# Mutating a helical minibinder against an MPN domain-containing protein

The target is an MPN domain-containing protein from Sandaracinus sp. Its site is a largely hydrophobic surface of helices and loops, with some charged side chains, faced by the two helices of a 64-residue binder. All structures and binding outcomes here come from computation, not experiment.

Target sequence: MSDLTRIDELIATILPRNRLPRRLRPSQLLDEDVVPPESIAPKVRALRELVRSGGGVEPLTGRLLSSRDVAAFFIPRLGPDPMESLWVVGLDAKNRGRVVRQVARGGPAHCLVAPGDVLRVLVLNGCPSGIVVHNHPSGNVAPSPEDIGLTHRLVTGAELLGLRLLDHVIVGGGRHYSFLDQGLLAPLDRSA

Starting binder: SEEELNARLDAQFAALYERFLRIRRENPPGDPEARAQMRAIVLQLLAILWQQIIMLEERKAREQ

In silico complex, binder last:
């Protein structure tokens, strides 16, 4: 928020004010919803990729996110990491990123993470939904039975709180696995 | 010339982009000094693109 305003102010001091397009601000080029001029679009996409990769602005917050966007953000950050960690990405009602938080590090996620640790991040940050991400240092992104169990507890716990777990993404070795894409996100219904 | 300026801006963009990638590769994740340098590079890249937008808008105005 204040970083984006400061970016606009800094650029305004560098470039003549009488030449600035009034209906577009420099910081809006970082917004995935803004369509750039075709002649510079590849460079704008490259810059957005650098920002996603940790370029000093909040890389997932403020823009519409899919599981693919979340995977693309975490693959280069967690894929090379020899230590397992679990993260939550909290989304607002329009599925724009609001918070990115590491919940656990240094061991199997199912051992270190209670569902309440994840759901607390969503509640405290006003996020009706979230995506959970962790890495497998081996590079094998197939979920373990324990990963499946954790996912289902998170889905159930989110529903009880009026929230939604949109996906669980596993990254490793430049690849990812999405519980949503593979049809394993929801537990089987139920009784009669 | 306008074409010469665009060529210099494109070269500056590429050099800064590569410098960003080098800093990220050579430093621990979350290093405060590396983050500051990468943020400064993002601002410079954004300024380059903004200058090119202004040049496009000026060309468009002349063509009316």
């Amino acid at each position: 928020m204040s970083d984006l305003t400061r970016i606009d102010e800094l650029i305004a001091t560098i470039l003549p004010r009488n030449r600035l397009p009034r209906r577009l601000r420099p910081s809006q080029l970082l917004d995935e919803d803004v369509v750039p001029p075709e002649s510079i679009a590849p460079k704008v996409r490259a810059l957005r990729e650098l920002v996603r990769s940790g370029g000093g602005v909040e890389p997932l917050t403020g823009r519409l996110l899919s599981s693919r966007d979340v995977a693309a953000f975490f693959i280069p950050r967690l894929g090379p990491d020899p230590m397992e960690s679990l993260w939550v990405v909290g989304l607002d009602a329009k599925n724009r990123g609001r918070v990115v938080r590491q919940v656990a590090r240094g061991g199997p996620a199912h051992c270190l993470v209670a569902p309440g640790d994840v759901l607390r991040v969503l509640v405290l940050n006003g996020c009706p939904s979230g995506i959970v991400v962790h890495n497998h240092p081996s590079g094998n992104v197939a979920p373990s039975p324990e990963d499946i169990g954790l996912t289902h507890r998170l889905v159930t716990g989110a529903e009880l709180l009026g929230l939604r777990l949109l996906d669980h993404v596993i990254v490793g070795g430049g690849r990812h696995y999405s519980f949503l894409d593979q049809g394993l996100l929801a537990p089987l219904d139920r009784s009669a | 010339s306008e074409e010469e300026l665009n060529a210099r801006l494109d070269a500056q963009f590429a050099a800064l982009y590569e410098r960003f990638l080098r800093i990220r590769r050579e430093n621990p994740p979350g290093d405060p000094e590396a983050r500051a340098q990468m943020r400064a590079i993002v601002l410079q890249l954004l300024a380059i693109l903004w200058q090119q937008i202004i040049m496009l808008e000026e060309r468009k105005a002349r063509e009316q």

Each mutant is compared with its parent, the best design up to that point. Mutated positions belong to the binder, and their partners to the target.

## 1. R35->L, E58->Y

In helix 2, R35 grazes target G56 and E58 forms a salt bridge with target R19. With R35->L and E58->Y, predicted affinity holds about steady, and the parent stays. L35 brushes target G54 and Y58 meets P16, so new packing may offset the lost bridge.

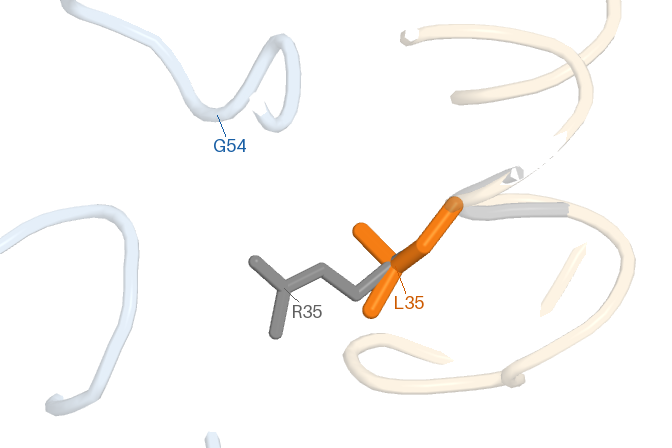
R35->L near target G54, old binder overlaid on the new pose, with old side chains gray, new ones orange and target residues blue. In every panel, a dashed line is a polar contact in that particular model; some don't hold up in repeat predictions, and the text doesn't count them.

## 2. Y17->L, V42->A

Y17 in helix 1 rests on target A46 and L50; V42 in helix 2 meets L47, V51 and G55. Swapped into the parent, Y17->L and V42->A impair predicted binding and are dropped. No reliable pose emerges; both smaller side chains may leave this hydrophobic patch underfilled.

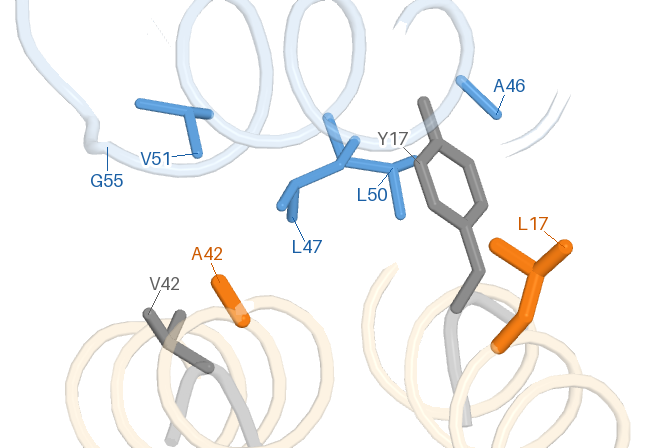
V42->A and Y17->L with target A46, L47, L50 and V51.

## 3. R35->M, I53->W

R35 skims target G56, while I53 in helix 2 contacts L29, P37 and I40. The R35->M, I53->W mutant is a tighter predicted binder and becomes the parent. M35 meets target G55, and W53 adds L20, L24, V34 and P36 to isoleucine's partners. The broad indole plausibly fills a hydrophobic hollow, although neither mutation is tested alone.

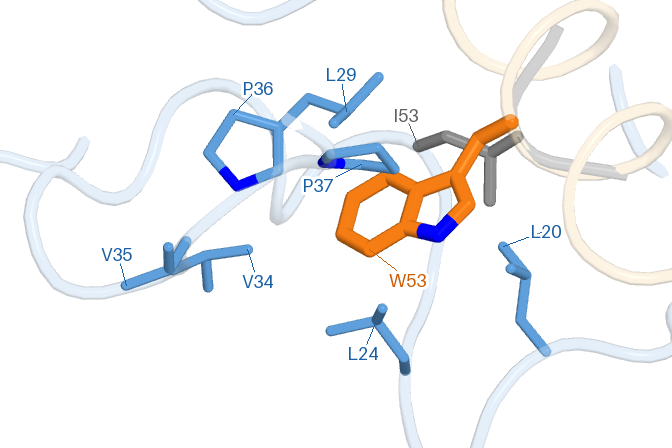
I53->W among target L20, L24, L29, V34 and P37.

## 4. R24->L, L49->I

R24 in helix 1 hydrogen-bonds to target S53; L49 in helix 2 lies against K43, V44 and L47. Should the binder carry R24->L and L49->I, its predicted affinity falls, so the parent stands. L24 moves to target P76 and R77, while I49 adds L29. The lost hydrogen bond or isoleucine's poorer helix propensity may be responsible.

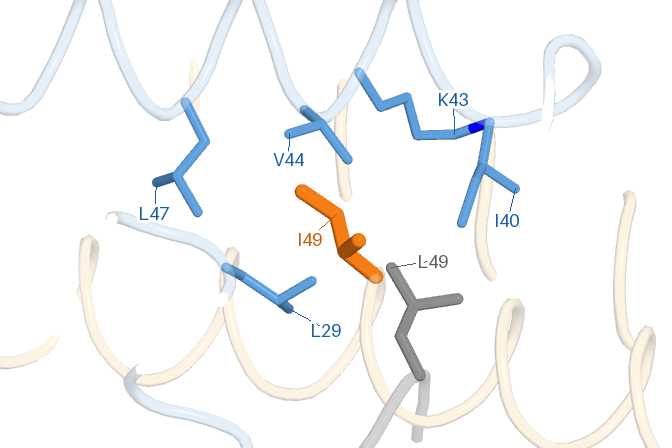
L49->I beside target L29, K43, V44 and L47.

## 5. F20->E, Q51->R

F20 in helix 1 covers target L50 and G55, and Q51 in helix 2 touches L15. F20->E with Q51->R leaves predicted binding essentially unaltered and is not retained. E20 still reaches target L50, while R51 only grazes L15. Both positions may be exposed enough to tolerate charge.

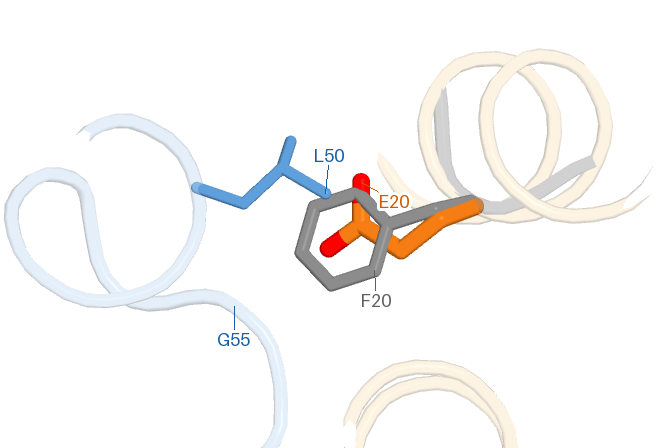
F20->E near target L50 and G55, old binder overlaid on the new pose.

## 6. Y17->L, W53->M

Y17 contacts target A46 and L50, and W53 spans the hollow around L24, L29 and P37. Combining Y17->L and W53->M gives a far looser predicted binder, which is discarded. L17 keeps only target L50 and M53 only L24, suggesting that the smaller side chains cannot cover these surfaces.

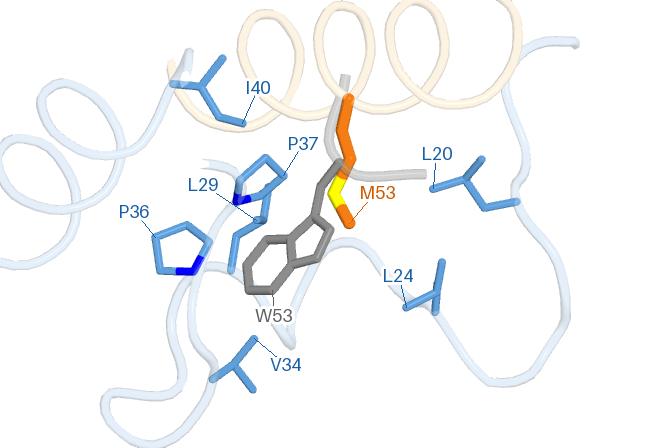
W53->M with target L20, L24, L29, P37 and I40.

## 7. D10->H, F13->V, R24->M, R39->E

Target K43 pairs with D10 and packs against F13, both in helix 1. R24 hydrogen-bonds to target S53, and R39 in helix 2 to the G56 backbone. With D10->H, F13->V, R24->M and R39->E, predicted affinity falls sharply, and the parent stays. The model finds no dependable pose, perhaps because several polar anchors disappear together.

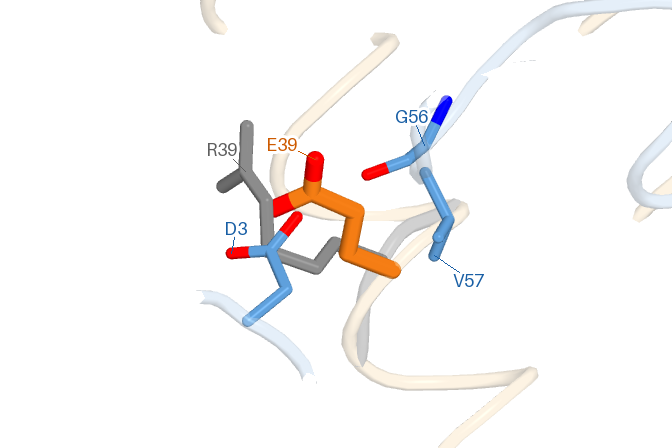
R39->E near target D3, G56 and V57, mutant overlaid on the parent's pose.

## 8. F13->D, V42->Y

F13 leans on target K43, and in this parent V42 touches V57. Introducing F13->D and V42->Y weakens predicted binding, and neither is kept. D13 scarcely reaches target K43. Y42 meets target L30, L47 and V51, but binder L43 and L46 lose L10 and I7 respectively, so its bulk may displace neighbors.

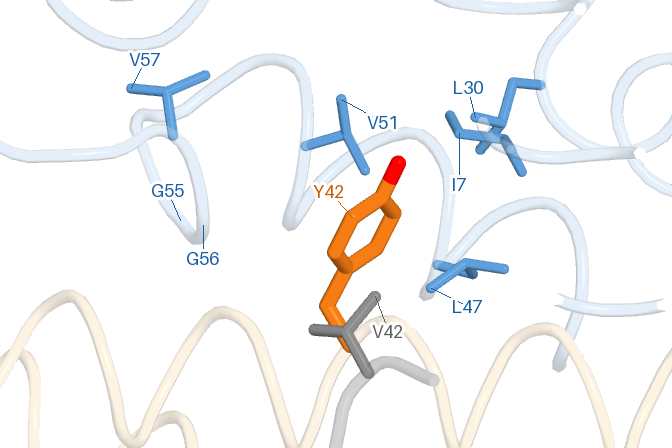
V42->Y among target L30, L47, V51 and V57.

## 9. W50->F, W53->I

In helix 2, W50 contacts target I11, N18, L20, L24 to P26, and L29, beside the hollow holding W53. The W50->F, W53->I mutant is a looser predicted binder and is set aside. F50 gains target L15 but loses I11, N18, R25 and L29, and I53 retreats to its original partners. Reduced hydrophobic burial is the likely cost.

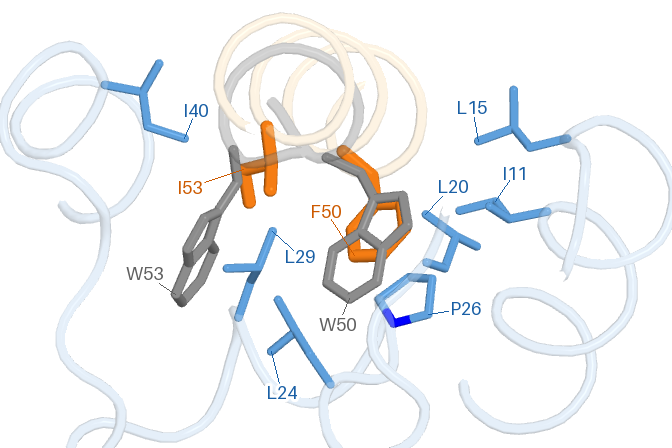
W50->F and W53->I with target L15, L20, L24, L29 and I40.

## 10. F13->E, Y17->R, L45->I, I54->F

F13 touches target K43, Y17 touches A46 and L50, and helix 2 residues L45 and I54 touch L47 and L20 respectively. Should the binder carry F13->E, Y17->R, L45->I and I54->F, predicted affinity drops steeply; the parent remains. R17 loses target A46 and F54 turns to R19, while the others keep their partners. Replacing helix 1 aromatics with charges may matter more than these modest contact changes suggest.

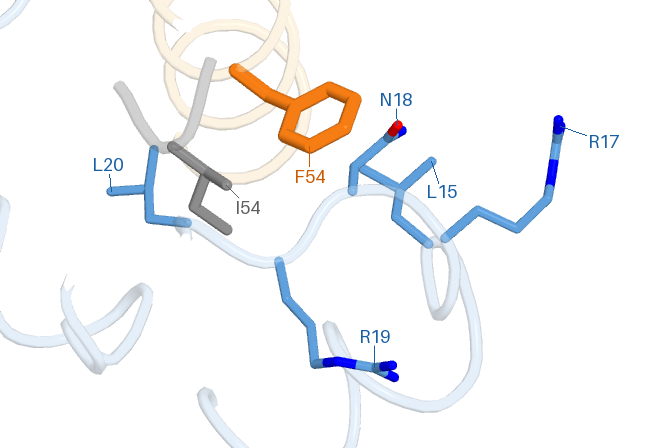
I54->F beside target L15, R19 and L20.

## 11. V42->L, W50->Y

V42 touches target V57, and W50 lies against I11, L29 and the loop around L24. Together, V42->L and W50->Y boost predicted binding and are carried forward. The pose shifts: L42 reaches target L50 and L60, while Y50 packs along the loop and hydrogen-bonds to the L24 backbone. Leucine's reach and tyrosine's hydroxyl could both contribute.

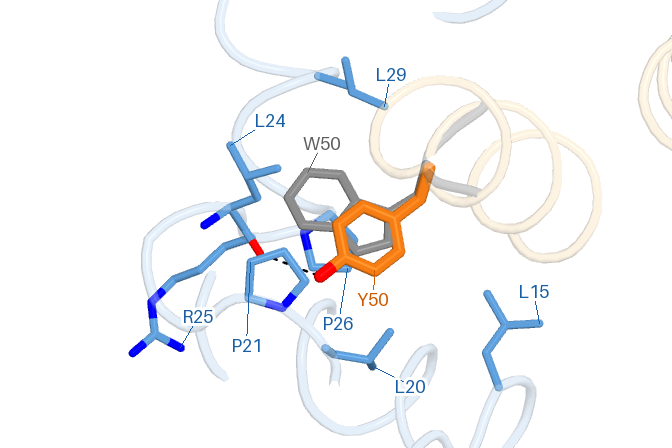
W50->Y with target L15, L20, L24 and P26, old binder overlaid on the new pose.

## 12. L42->V, L43->F, L45->F, E57->P

Along helix 2, L42 contacts target L50 and L60, L43 meets I11, L45 meets L47, and E57 pairs with R23. The mutant with L42->V, L43->F, L45->F and E57->P is a much looser predicted binder and is abandoned. In a shifted pose, both phenylalanines find hydrophobic partners, but V42 touches only target V51. P57 loses the salt bridge and may distort the helix.

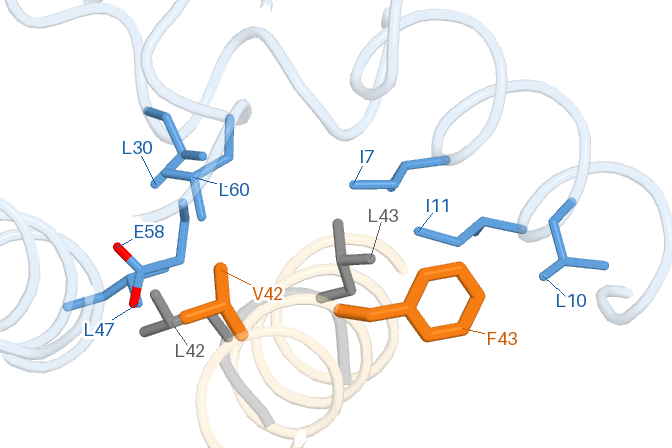
L43->F and L42->V near target I7, L10, I11 and L60, old binder overlaid on the new pose.

## 13. E33->F, R39->E, L49->F, E57->A

E33 has no persistent partner. R39 rests on target L60, L49 on K43, V44 and L47, and E57 on R23 and L24. With E33->F, R39->E, L49->F and E57->A, predicted affinity falls heavily, leaving the parent in place. No trustworthy pose results; crowding at 49, charge reversal at 39 and the lost salt bridge are all candidates.

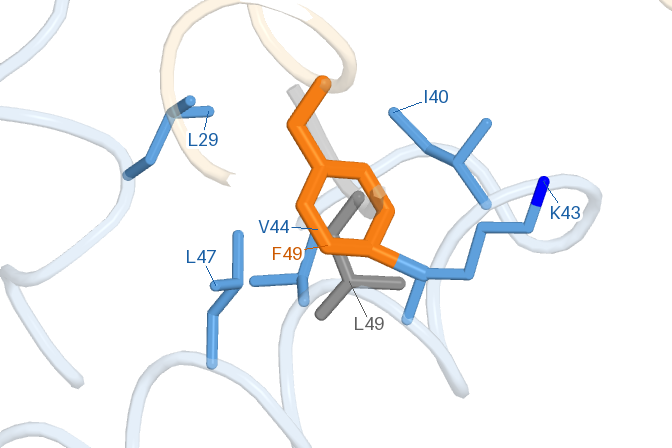
L49->F with target L29, K43, V44 and L47.

## 14. L49->F, Y50->I

L49 sits against target K43, V44 and L47, and Y50 grips the L24 loop. Swapping in L49->F and Y50->I severely impairs predicted binding, so both are dropped. The pose is again uncertain. Isoleucine lacks tyrosine's ring and hydroxyl, and phenylalanine may be too large at 49.

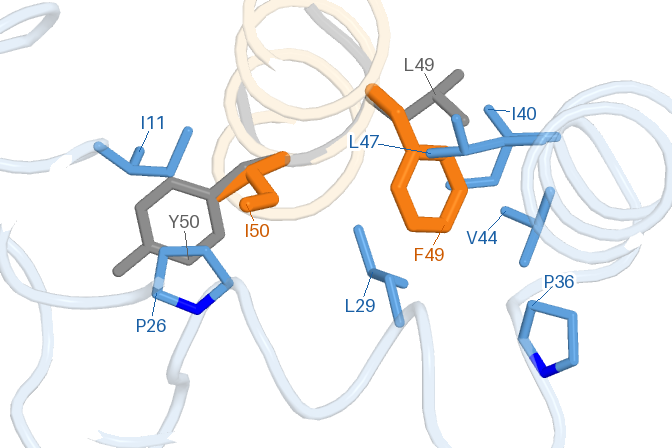
Y50->I and L49->F near target P26, L29, V44 and L47, mutant overlaid on the parent's pose.

## 15. F13->E, P32->K

F13 packs against target K43; P32, early in helix 2, has no stable partner. F13->E plus P32->K yields a far looser predicted binder, which is not kept. E13 forms a salt bridge with target K43, but binder Q52 loses its hydrogen bond to it and its contact with I40. K32 stays unengaged. These contacts hardly explain so large a loss.

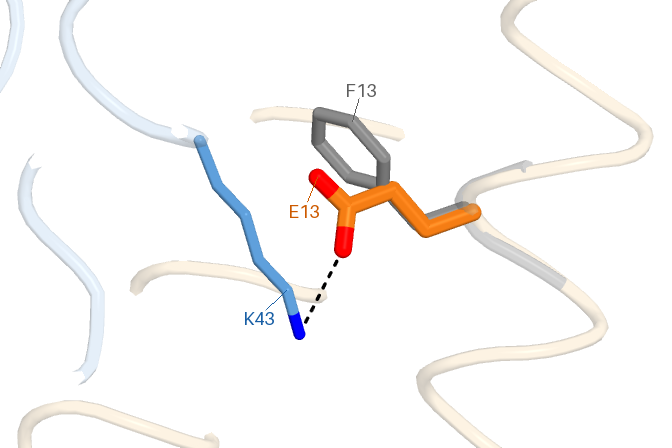
F13->E beside target K43, old binder overlaid on the new pose.

## 16. A14->D, P28->E, G30->Y, M35->R

A14 in helix 1, loop residues P28 and G30, and M35 all lack lasting target contacts. Should the binder carry A14->D, P28->E, G30->Y and M35->R, predicted affinity rises, making this the parent. The pose shifts and D14 bridges to target K43, which loses its hydrogen bond with binder Q52. Y30 and R35 brush target F73 and G54 respectively; E28 stays free. Adding an acid while keeping F13 may help, though its effect is not isolated.

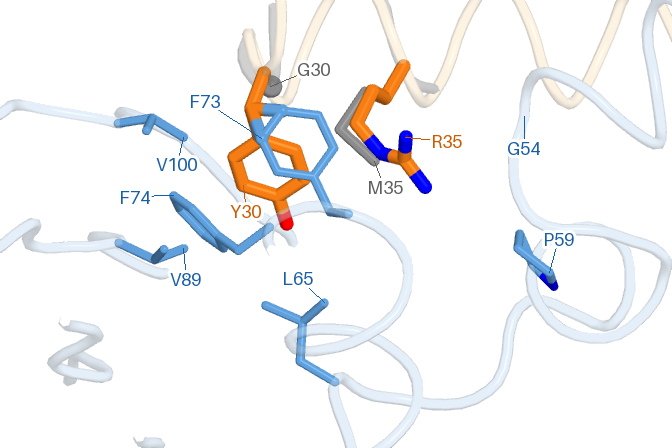
G30->Y and M35->R near target F73 and G54, old binder overlaid on the new pose.

## 17. L46->Q, L56->K

In helix 2, L46 nestles among target I11, P26, L29, L30 and L47, and L56 touches P37. L46->Q with L56->K greatly impairs predicted binding, and the parent stays. K56 still meets target P37 and Q46 hydrogen-bonds to the P26 backbone, but the pose shifts and binder R39 loses L60 and G62. Burying a polar amide probably costs more than its hydrogen bond returns.

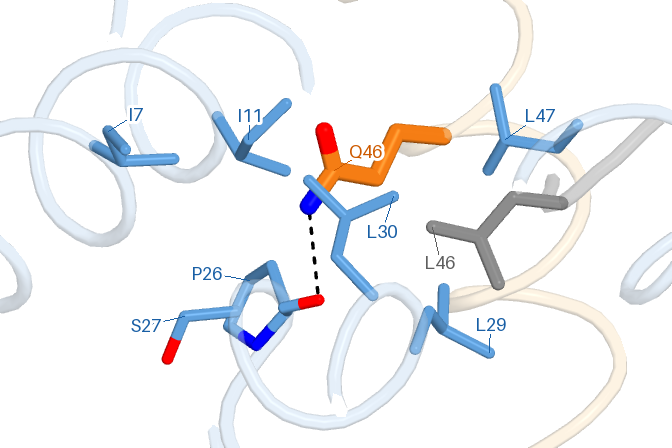
L46->Q among target I11, P26, L29, L30 and L47.

## What the target favors

Mutant 16 is the best design, with a confidently modelled interface and far stronger predicted binding than the start. Its net mutations are A14->D, P28->E, G30->Y, V42->L, W50->Y and I53->W.

Final binder: SEEELNARLDAQFDALYERFLRIRRENEPYDPEARAQMRAILLQLLAILYQQWIMLEERKAREQ

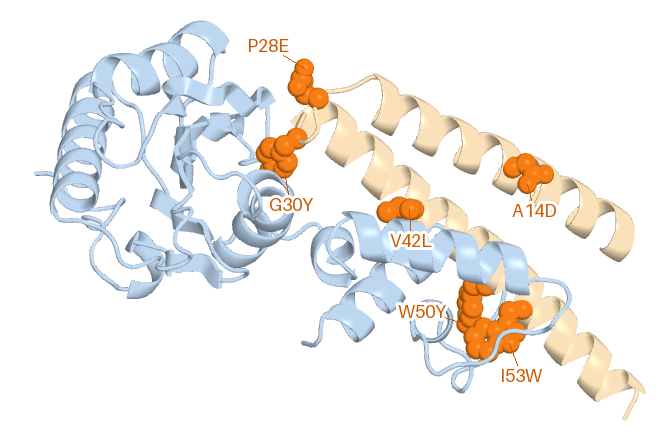
The final complex, target pale blue and binder pale orange, with side chains that differ from the start as orange spheres.

Because mutations came in groups, individual preferences are inferences. The predictions favor a hydrophobic face on binder helix 2, with leucines at 42, 46 and 49, tyrosine at 50 to hydrogen-bond with the target L24 backbone, and tryptophan at 53 against target L24, L29 and P37. On helix 1 they favor aromatics at 13 and 17, with acids at 10 and 14 pairing with target K43. Binder R24 and R39 supply hydrogen bonds to target S53 and the L60 backbone.

They disfavor shrinking the aromatics at 13, 17 or 53, removing the ring at 50, burying a polar group at 46, enlarging 49 and placing an acid at 13 or 39.